User: What chemical problem does this site pose for a nanobody?

Expert: The target, a SWIB domain-containing protein from Verrucomicrobiota, offers helices and loops where aromatic rings and methionine lie among threonines and basic residues. A binder must cover the greasy patches without stranding polar groups. All structures and outcomes here are computed, and every statement about binding rests on a predicted score for the interface.

User: Here are the sequences, each numbered sequentially, with no antibody scheme.

Target: MGEESSQTKTKRQPSAAFSKPVQPDEKLAAIIGHEPLPRTEITRKLWEYIRSHNLQDPAQKTFIKADDKLKEVFDGRDRVNMFEMTKLVFNHVSK

Starting nanobody: EVQLVESGGGVVQPGGSLRLSCVASRIFTEDSMMAWYRQTPGNQRDWLATIIFEVIEIYADSVKGRFTVSRDNAKNTVYLQMNSLRPEDTALYYCRDMPSNYWGQGTLVTVSS

Predicted starting complex, target first:
Amino acid sequence: MGEESSQTKTKRQPSAAFSKPVQPDEKLAAIIGHEPLPRTEITRKLWEYIRSHNLQDPAQKTFIKADDKLKEVFDGRDRVNMFEMTKLVFNHVSK
Amino acid sequence: EVQLVESGGGVVQPGGSLRLSCVASRIFTEDSMMAWYRQTPGNQRDWLATIIFEVIEIYADSVKGRFTVSRDNAKNTVYLQMNSLRPEDTALYYCRDMPSNYWGQGTLVTVSS
């Protein structure tokens, strides 16, 4: 039920667009795996990785310090603010 | 440009609870990222919590387990539920729209016996 094919609803609400799985590229997949996932799940897995590897900057916990894998997703940057991180991560999924 | 209005501050006894609200002038999208900070006189603003989508909640150690951030996109509002309040939680509390880097005016919380 709940089909996305309704013509009067082709201008879908943003929530439907955010629930569709997107495909991580190879750089992001090295962190969260190759499964297509909704953006919310990609973000959840990313934060699991960040917490488990202690990647928040202890001096400013709103910043994330990249390890080698995350640096590829950060386009070579060593340290990014968490909102910048979210933007960078979603450059690494299929459109 | 984003305008943010905090409310819900007040005077409360230690151990008490308050719920702060932050109403935004524009509609939140599901990928919006909102944060709460607080400031005491003479100090920089301290980050407390961030909410991403409606489901990812990130907390500073000082408030983890006592404060809960939440969001209601239909009302363009972010909340901070503060429980087990302590005198050191006395501060001016701000919400922040992290993408646009706009701040609200702040709402004062005073915890005193």

The start is our first reference, and swaps always name binder residues. What comes of T50V/I56F? In CDR2, T50 rests on target M82 and I56 on target T43.

Expert: It scores below the reference. F56 spreads over target T43, R44 and W47, but V50 only grazes M82, which binder M33 also loses. Poorer coverage of that methionine may outweigh the ring's reach.

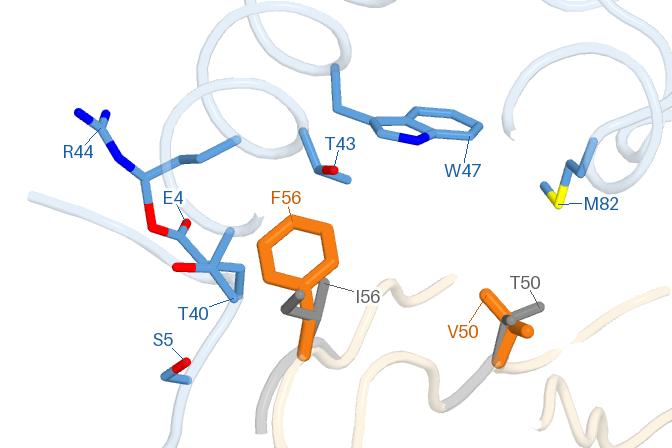
T50V/I56F near target T43, R44, W47 and M82, with old side chains gray, new ones orange and target residues blue. Dashes in these pictures mark polar contacts in a single prediction; the text counts only contacts that most of the models share.

User: And F53Y/V55I, also in CDR2? F53 lies against target T40, T43 and F90, while V55 brushes target R44.

Expert: The score is about level, so the reference stays. The binder shifts, Y53 trades target F90 for F18, and I55 meets T40. These changes may offset each other.

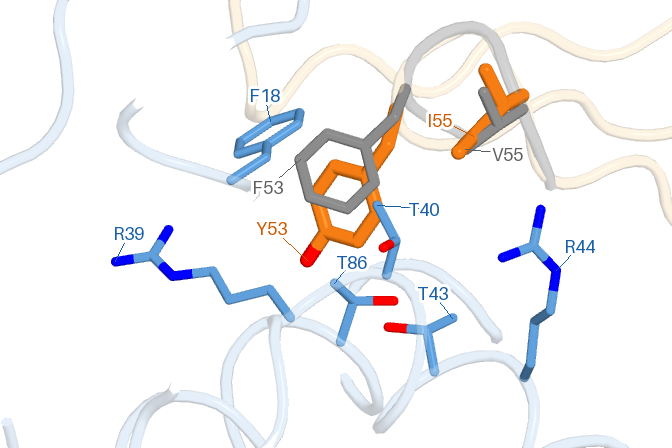
F53Y/V55I beside target F18, T40, T43 and R44.

User: What about I52T/I58L/P99L? I52 skims target T43 and W47, I58 leans on that tryptophan, and P99 in CDR3 grazes target F83.

Expert: This is a far poorer predicted binder. No reliable pose emerges, so contacts cannot identify the cause.

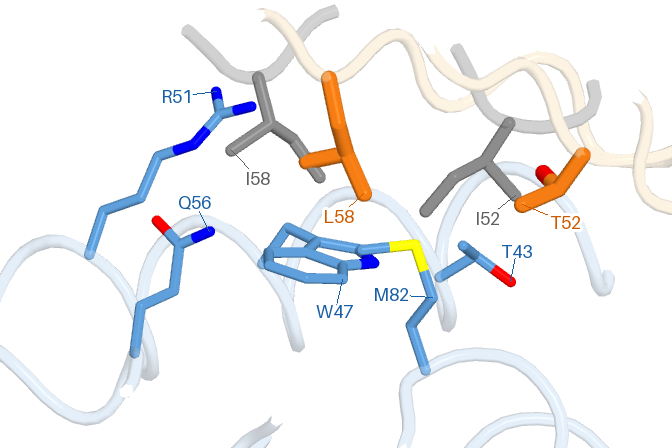
I52T and I58L near target T43, W47 and M82.

User: Does I52N/V55A matter, given their light contacts with target T43, W47 and R44?

Expert: The score hardly moves, and neither swap is kept. Both new residues lack steady contact. In a shifted pose, binder D31 gains target F83, while binder F53 loses T40 and F90 and binder M98 loses M82. Positions 52 and 55 seem dispensable at this stage.

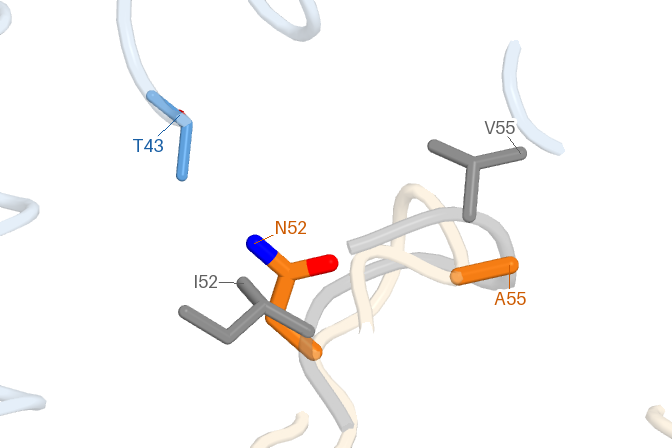
I52N/V55A near target T43.

User: How does E30D/T50Y fare? E30 in CDR1 touches target F18, and T50 touches target M82.

Expert: It scores far below the reference, with no dependable pose. Tyrosine may be too bulky at 50, though the shortened acid could also be responsible.

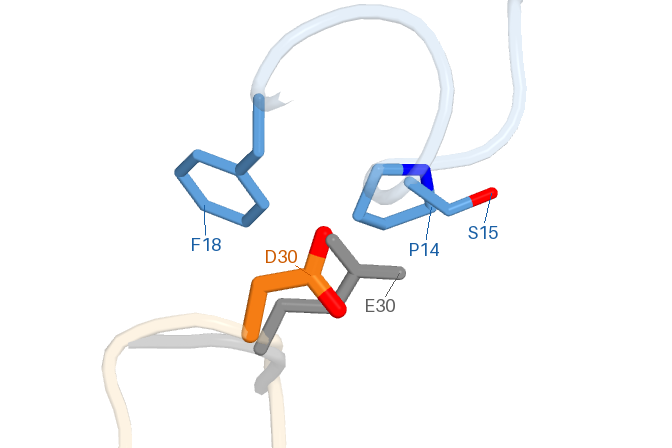
E30D beside target P14, S15 and F18.

User: Next is F53M/R96H. F53 covers target T40, T43 and F90, and R96 in CDR3 has no steady partner.

Expert: It is superior by the score and becomes the reference. M53 touches target F18, T40 and F90, while H96 makes no lasting contact. Flexible methionine plausibly fits between the two rings, although neither swap is tested alone.

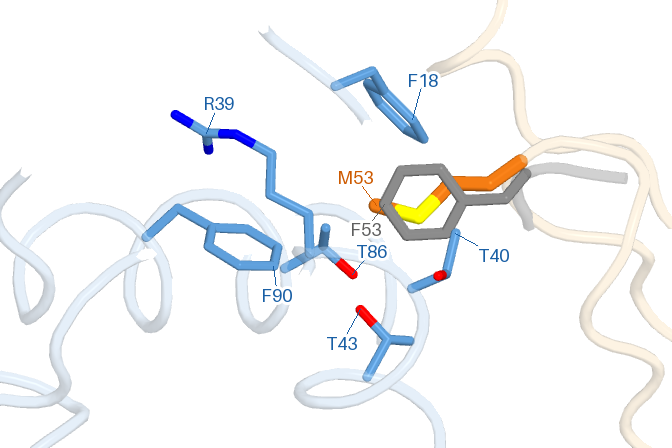
F53M among target F18, T40, T43 and F90.

User: And I56T/M98R? I56 now sits on target T40 and T43, and M98 in CDR3 on target T62 and M82.

Expert: The variant is far inferior by the score. The pose moves, with T56 on target T43 and W47 and R98 on F83. Binder M33 and T50 lose M82, though I58 gains it. Added polarity and charge probably suit these greasy surfaces badly.

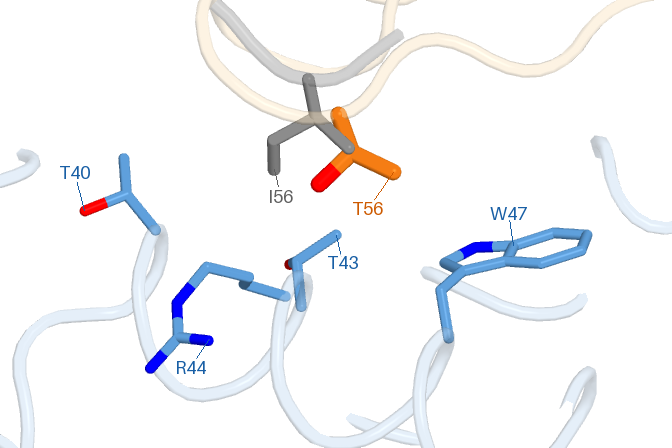
I56T beside target T40, T43 and W47.

User: What does M33F/I56V do? M33 in CDR1 contacts target M82 and F83, and I56 contacts target T40 and T43.

Expert: It gives a better predicted binder, our new reference. F33 keeps both partners, and V56 lies on target T43 and W47. Binder E30 gains P14 and binder V55 gains T43 and R44, while binder M98 loses M82. The ring may cover its patch better, or the smaller valine may let CDR2 settle.

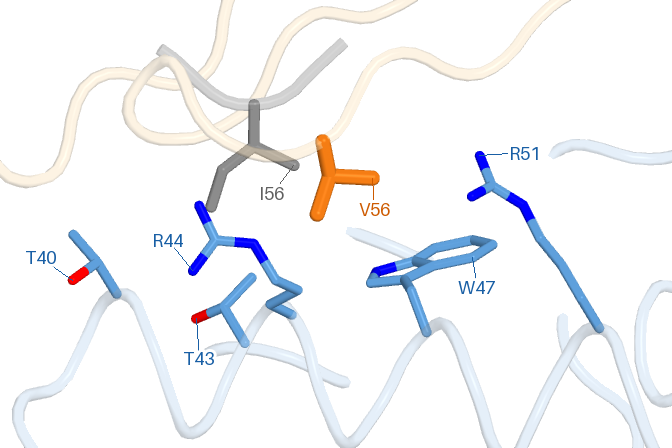
I56V near target T43, R44 and W47.

User: Then I27T/D31M/E57A? In CDR1, I27 touches target R12 and D31 grazes target F18. E57 in CDR2 makes a backbone hydrogen bond to target R51.

Expert: It scores below the reference. M31 reaches target F18, T86 and F90, but T27 and A57 lose their partners, and other contacts rearrange. The added hydrophobic contact apparently fails to compensate.

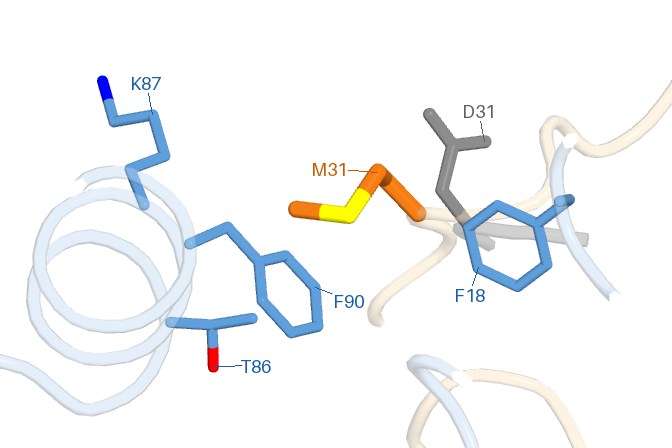
D31M beside target F18, T86 and F90.

User: How about I58Y/P99M? I58 rests against target W47 and M82, and P99 against target F83.

Expert: Predicted binding is much poorer, and no trustworthy pose results. Tyrosine might crowd the space at 58, or CDR3 might need proline's rigidity.

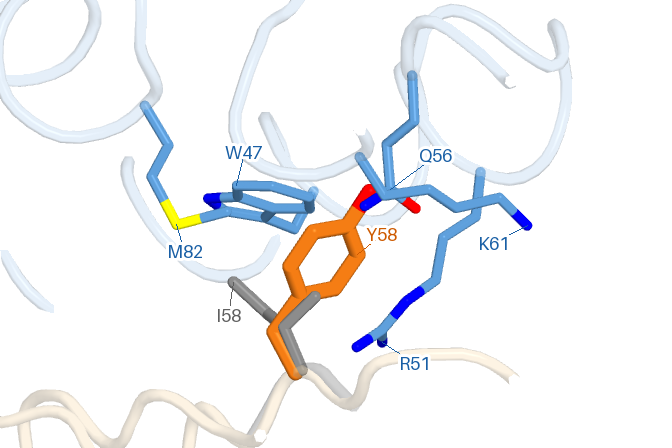
I58Y near target W47, R51 and M82.

User: And F28W/E30D/I58M? F28 brushes target R12, and I58 touches target W47 and M82. E30 now lies along target P14, S15 and F18, hydrogen bonding to the serine's side chain and backbone.

Expert: This falls far below the reference in score. W28 and M58 keep the same partners, and D30 retains the hydrogen bonds but loses P14. Shorter reach may matter, but so small a change hardly explains the drop.

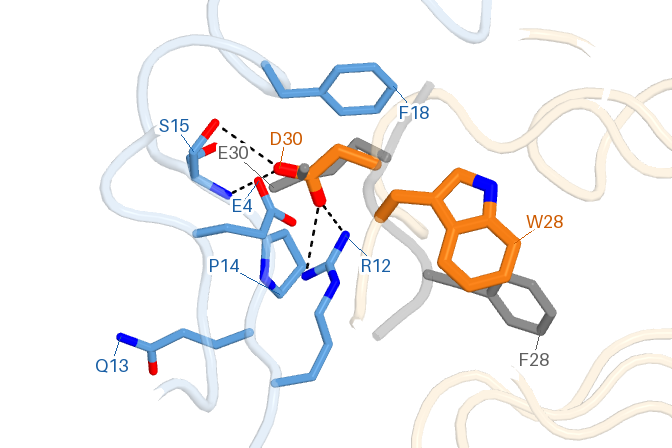
F28W/E30D near target R12, P14, S15 and F18.

User: What happens with T29P/I58V/H96R? T29 in CDR1 skims target R12, I58 meets target W47 and M82, and H96 has no steady contact.

Expert: It scores above the reference and replaces it. V58 keeps both partners, P29 and the restored R96 have none, and binder M53 loses a contact with target T43. The contacts leave the gain unexplained. Proline may stiffen CDR1, or valine may fit more comfortably.

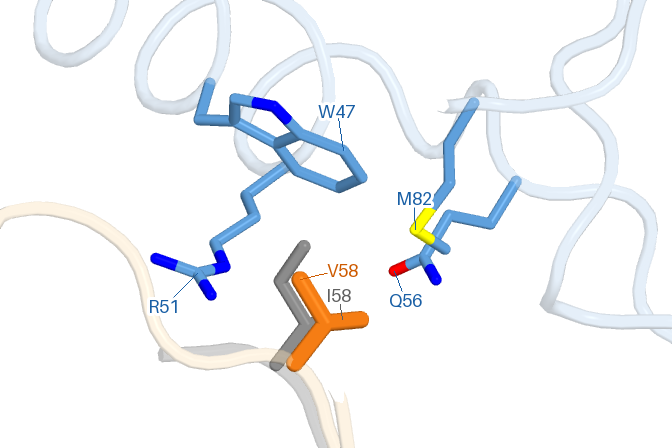
I58V near target W47 and M82.

User: What of E30L/T50G? E30 holds target P14, S15 and F18, and T50 touches target M82.

Expert: That is a much poorer predicted binder. L30 touches the same residues without the hydrogen bonds, G50 leaves M82, and framework W47 on the binder loses target K61. Losing either the polar anchor or the packing could account for it.

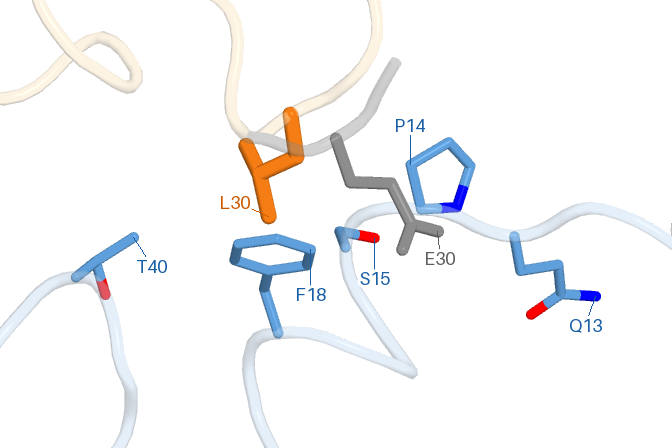
E30L beside target P14, S15 and F18.

User: And F28I/S100K, in CDR1 and CDR3, where neither residue steadily touches the target?

Expert: It is inferior by the score. Neither replacement makes steady contact, and packing elsewhere changes modestly. Any effect is probably indirect, perhaps through loop shape or charge.

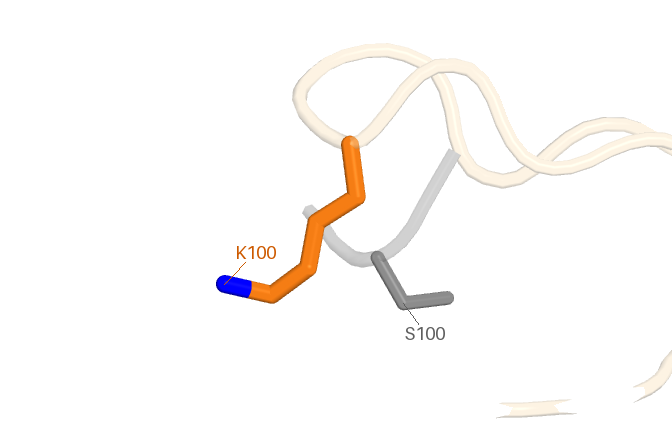
S100K, with no target residue near enough to appear.

User: How does M53I/V55F/V56A do? On the target, M53 touches F18, T40 and F90, V55 touches T40, T43 and R44, and V56 touches T43 and W47.

Expert: It scores far lower and yields no credible pose. Reshaping three closely fitted side chains together may spoil CDR2's match to the helix.

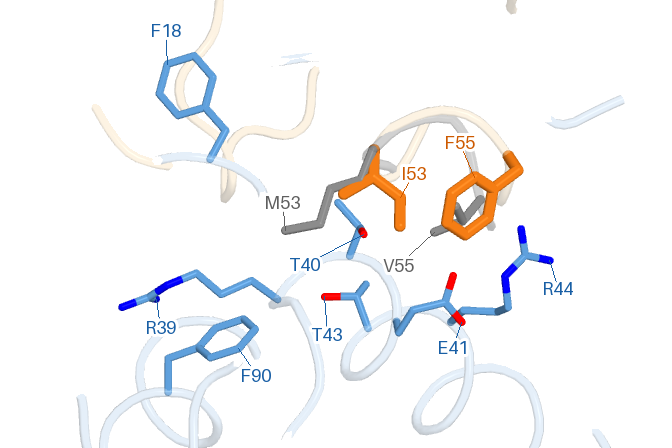
M53I and V55F near target F18, T40, R44 and F90.

User: And E30F/M98W/P99F? E30 has its hydrogen bonds to target S15, while M98 and P99 both lean on target F83.

Expert: By the score, it is greatly inferior. F30 spreads across target R12, Q13, P14 and F18 but loses S15. W98 keeps F83, and F99 loses it. Extra aromatic surface seems a poor substitute for specific bonds and fit.

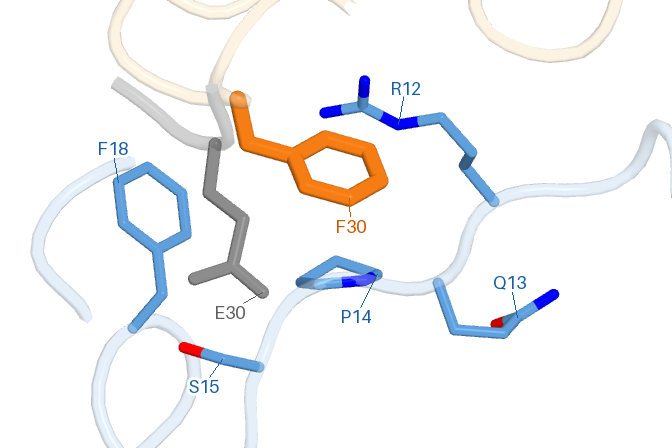
E30F beside target R12, Q13, P14 and F18.

User: What about I52N/V56I? I52 now packs against target W47, and V56 against target T43 and W47.

Expert: The score is far below the reference's. N52 has no steady contact, I56 moves to target T40 and T43, and binder V55 loses both threonines. I52N was tolerated earlier alongside V55A, so its cost may depend on this closer fit, or the larger I56 may displace the loop.

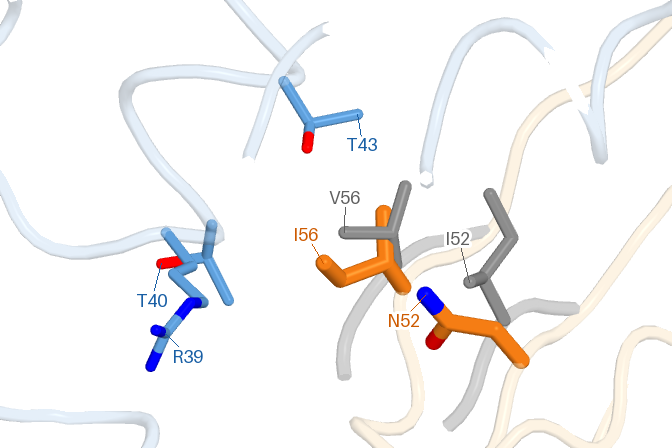
I52N/V56I near target R39, T40 and T43.

User: And D31V/V55T? D31 grazes target F18, and V55 lies on target T40, T43 and R44.

Expert: It is a far poorer predicted binder. V31 packs against F18, but T55 only brushes T40, and binder E30 loses target P14. Position 55 tolerated change earlier, but may now need a nonpolar side chain. V31 could also disturb its neighbour.

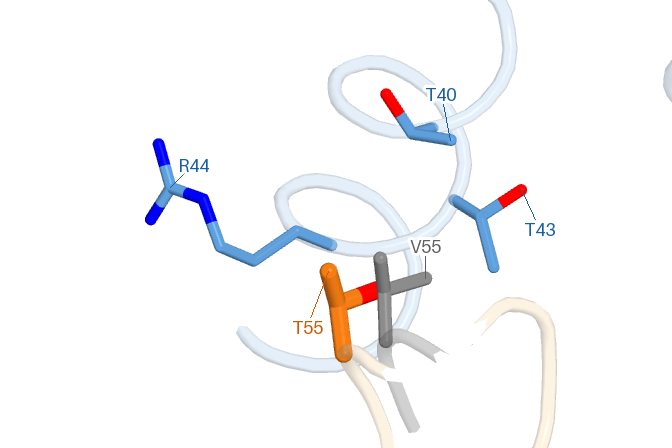
V55T beside target T40, T43 and R44.

User: Which design is best overall?

Expert: The reference carrying T29P/M33F/F53M/I56V/I58V scores far above the start, with a confidently modelled interface.

Final nanobody: EVQLVESGGGVVQPGGSLRLSCVASRIFPEDSFMAWYRQTPGNQRDWLATIIMEVVEVYADSVKGRFTVSRDNAKNTVYLQMNSLRPEDTALYYCRDMPSNYWGQGTLVTVSS

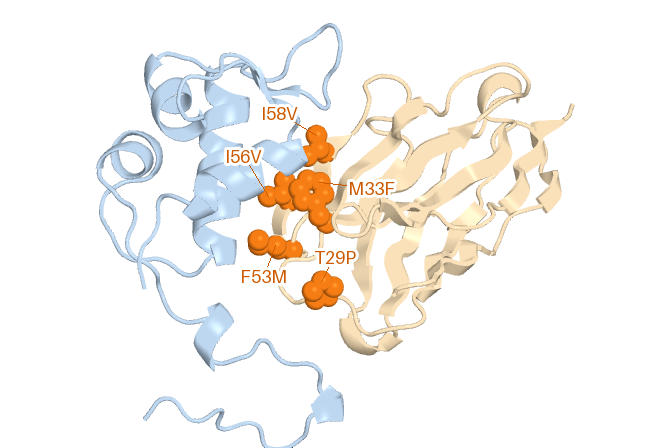
The final complex, with the target pale blue, the binder pale orange and side chains differing from the start as orange spheres.

User: So what does this target want from a binder?

Expert: The predictions favor compact hydrophobic packing with polar anchors, although grouped swaps leave each position's role an inference. In CDR2, they favor flexible M53 against target F18, T40 and F90, and small branched V55, V56 and V58, with I52, along the helix bearing target T43, R44 and W47. Aromatic F33, small T50, M98 and P99 together cover target M82 and F83.

Binder E30 supplies the reach and hydrogen bonding for target S15. The final model also keeps binder I27 on target R12, binder E57's backbone bond to target R51, and framework D61's salt bridge to target K61.

The predictions disfavor replacing E30, T50 or P99, putting bulky rings at 56 or 58, and adding polar groups to the settled CDR2 surface or charge at 98. Greater hydrophobic bulk alone does not promise a better predicted binder.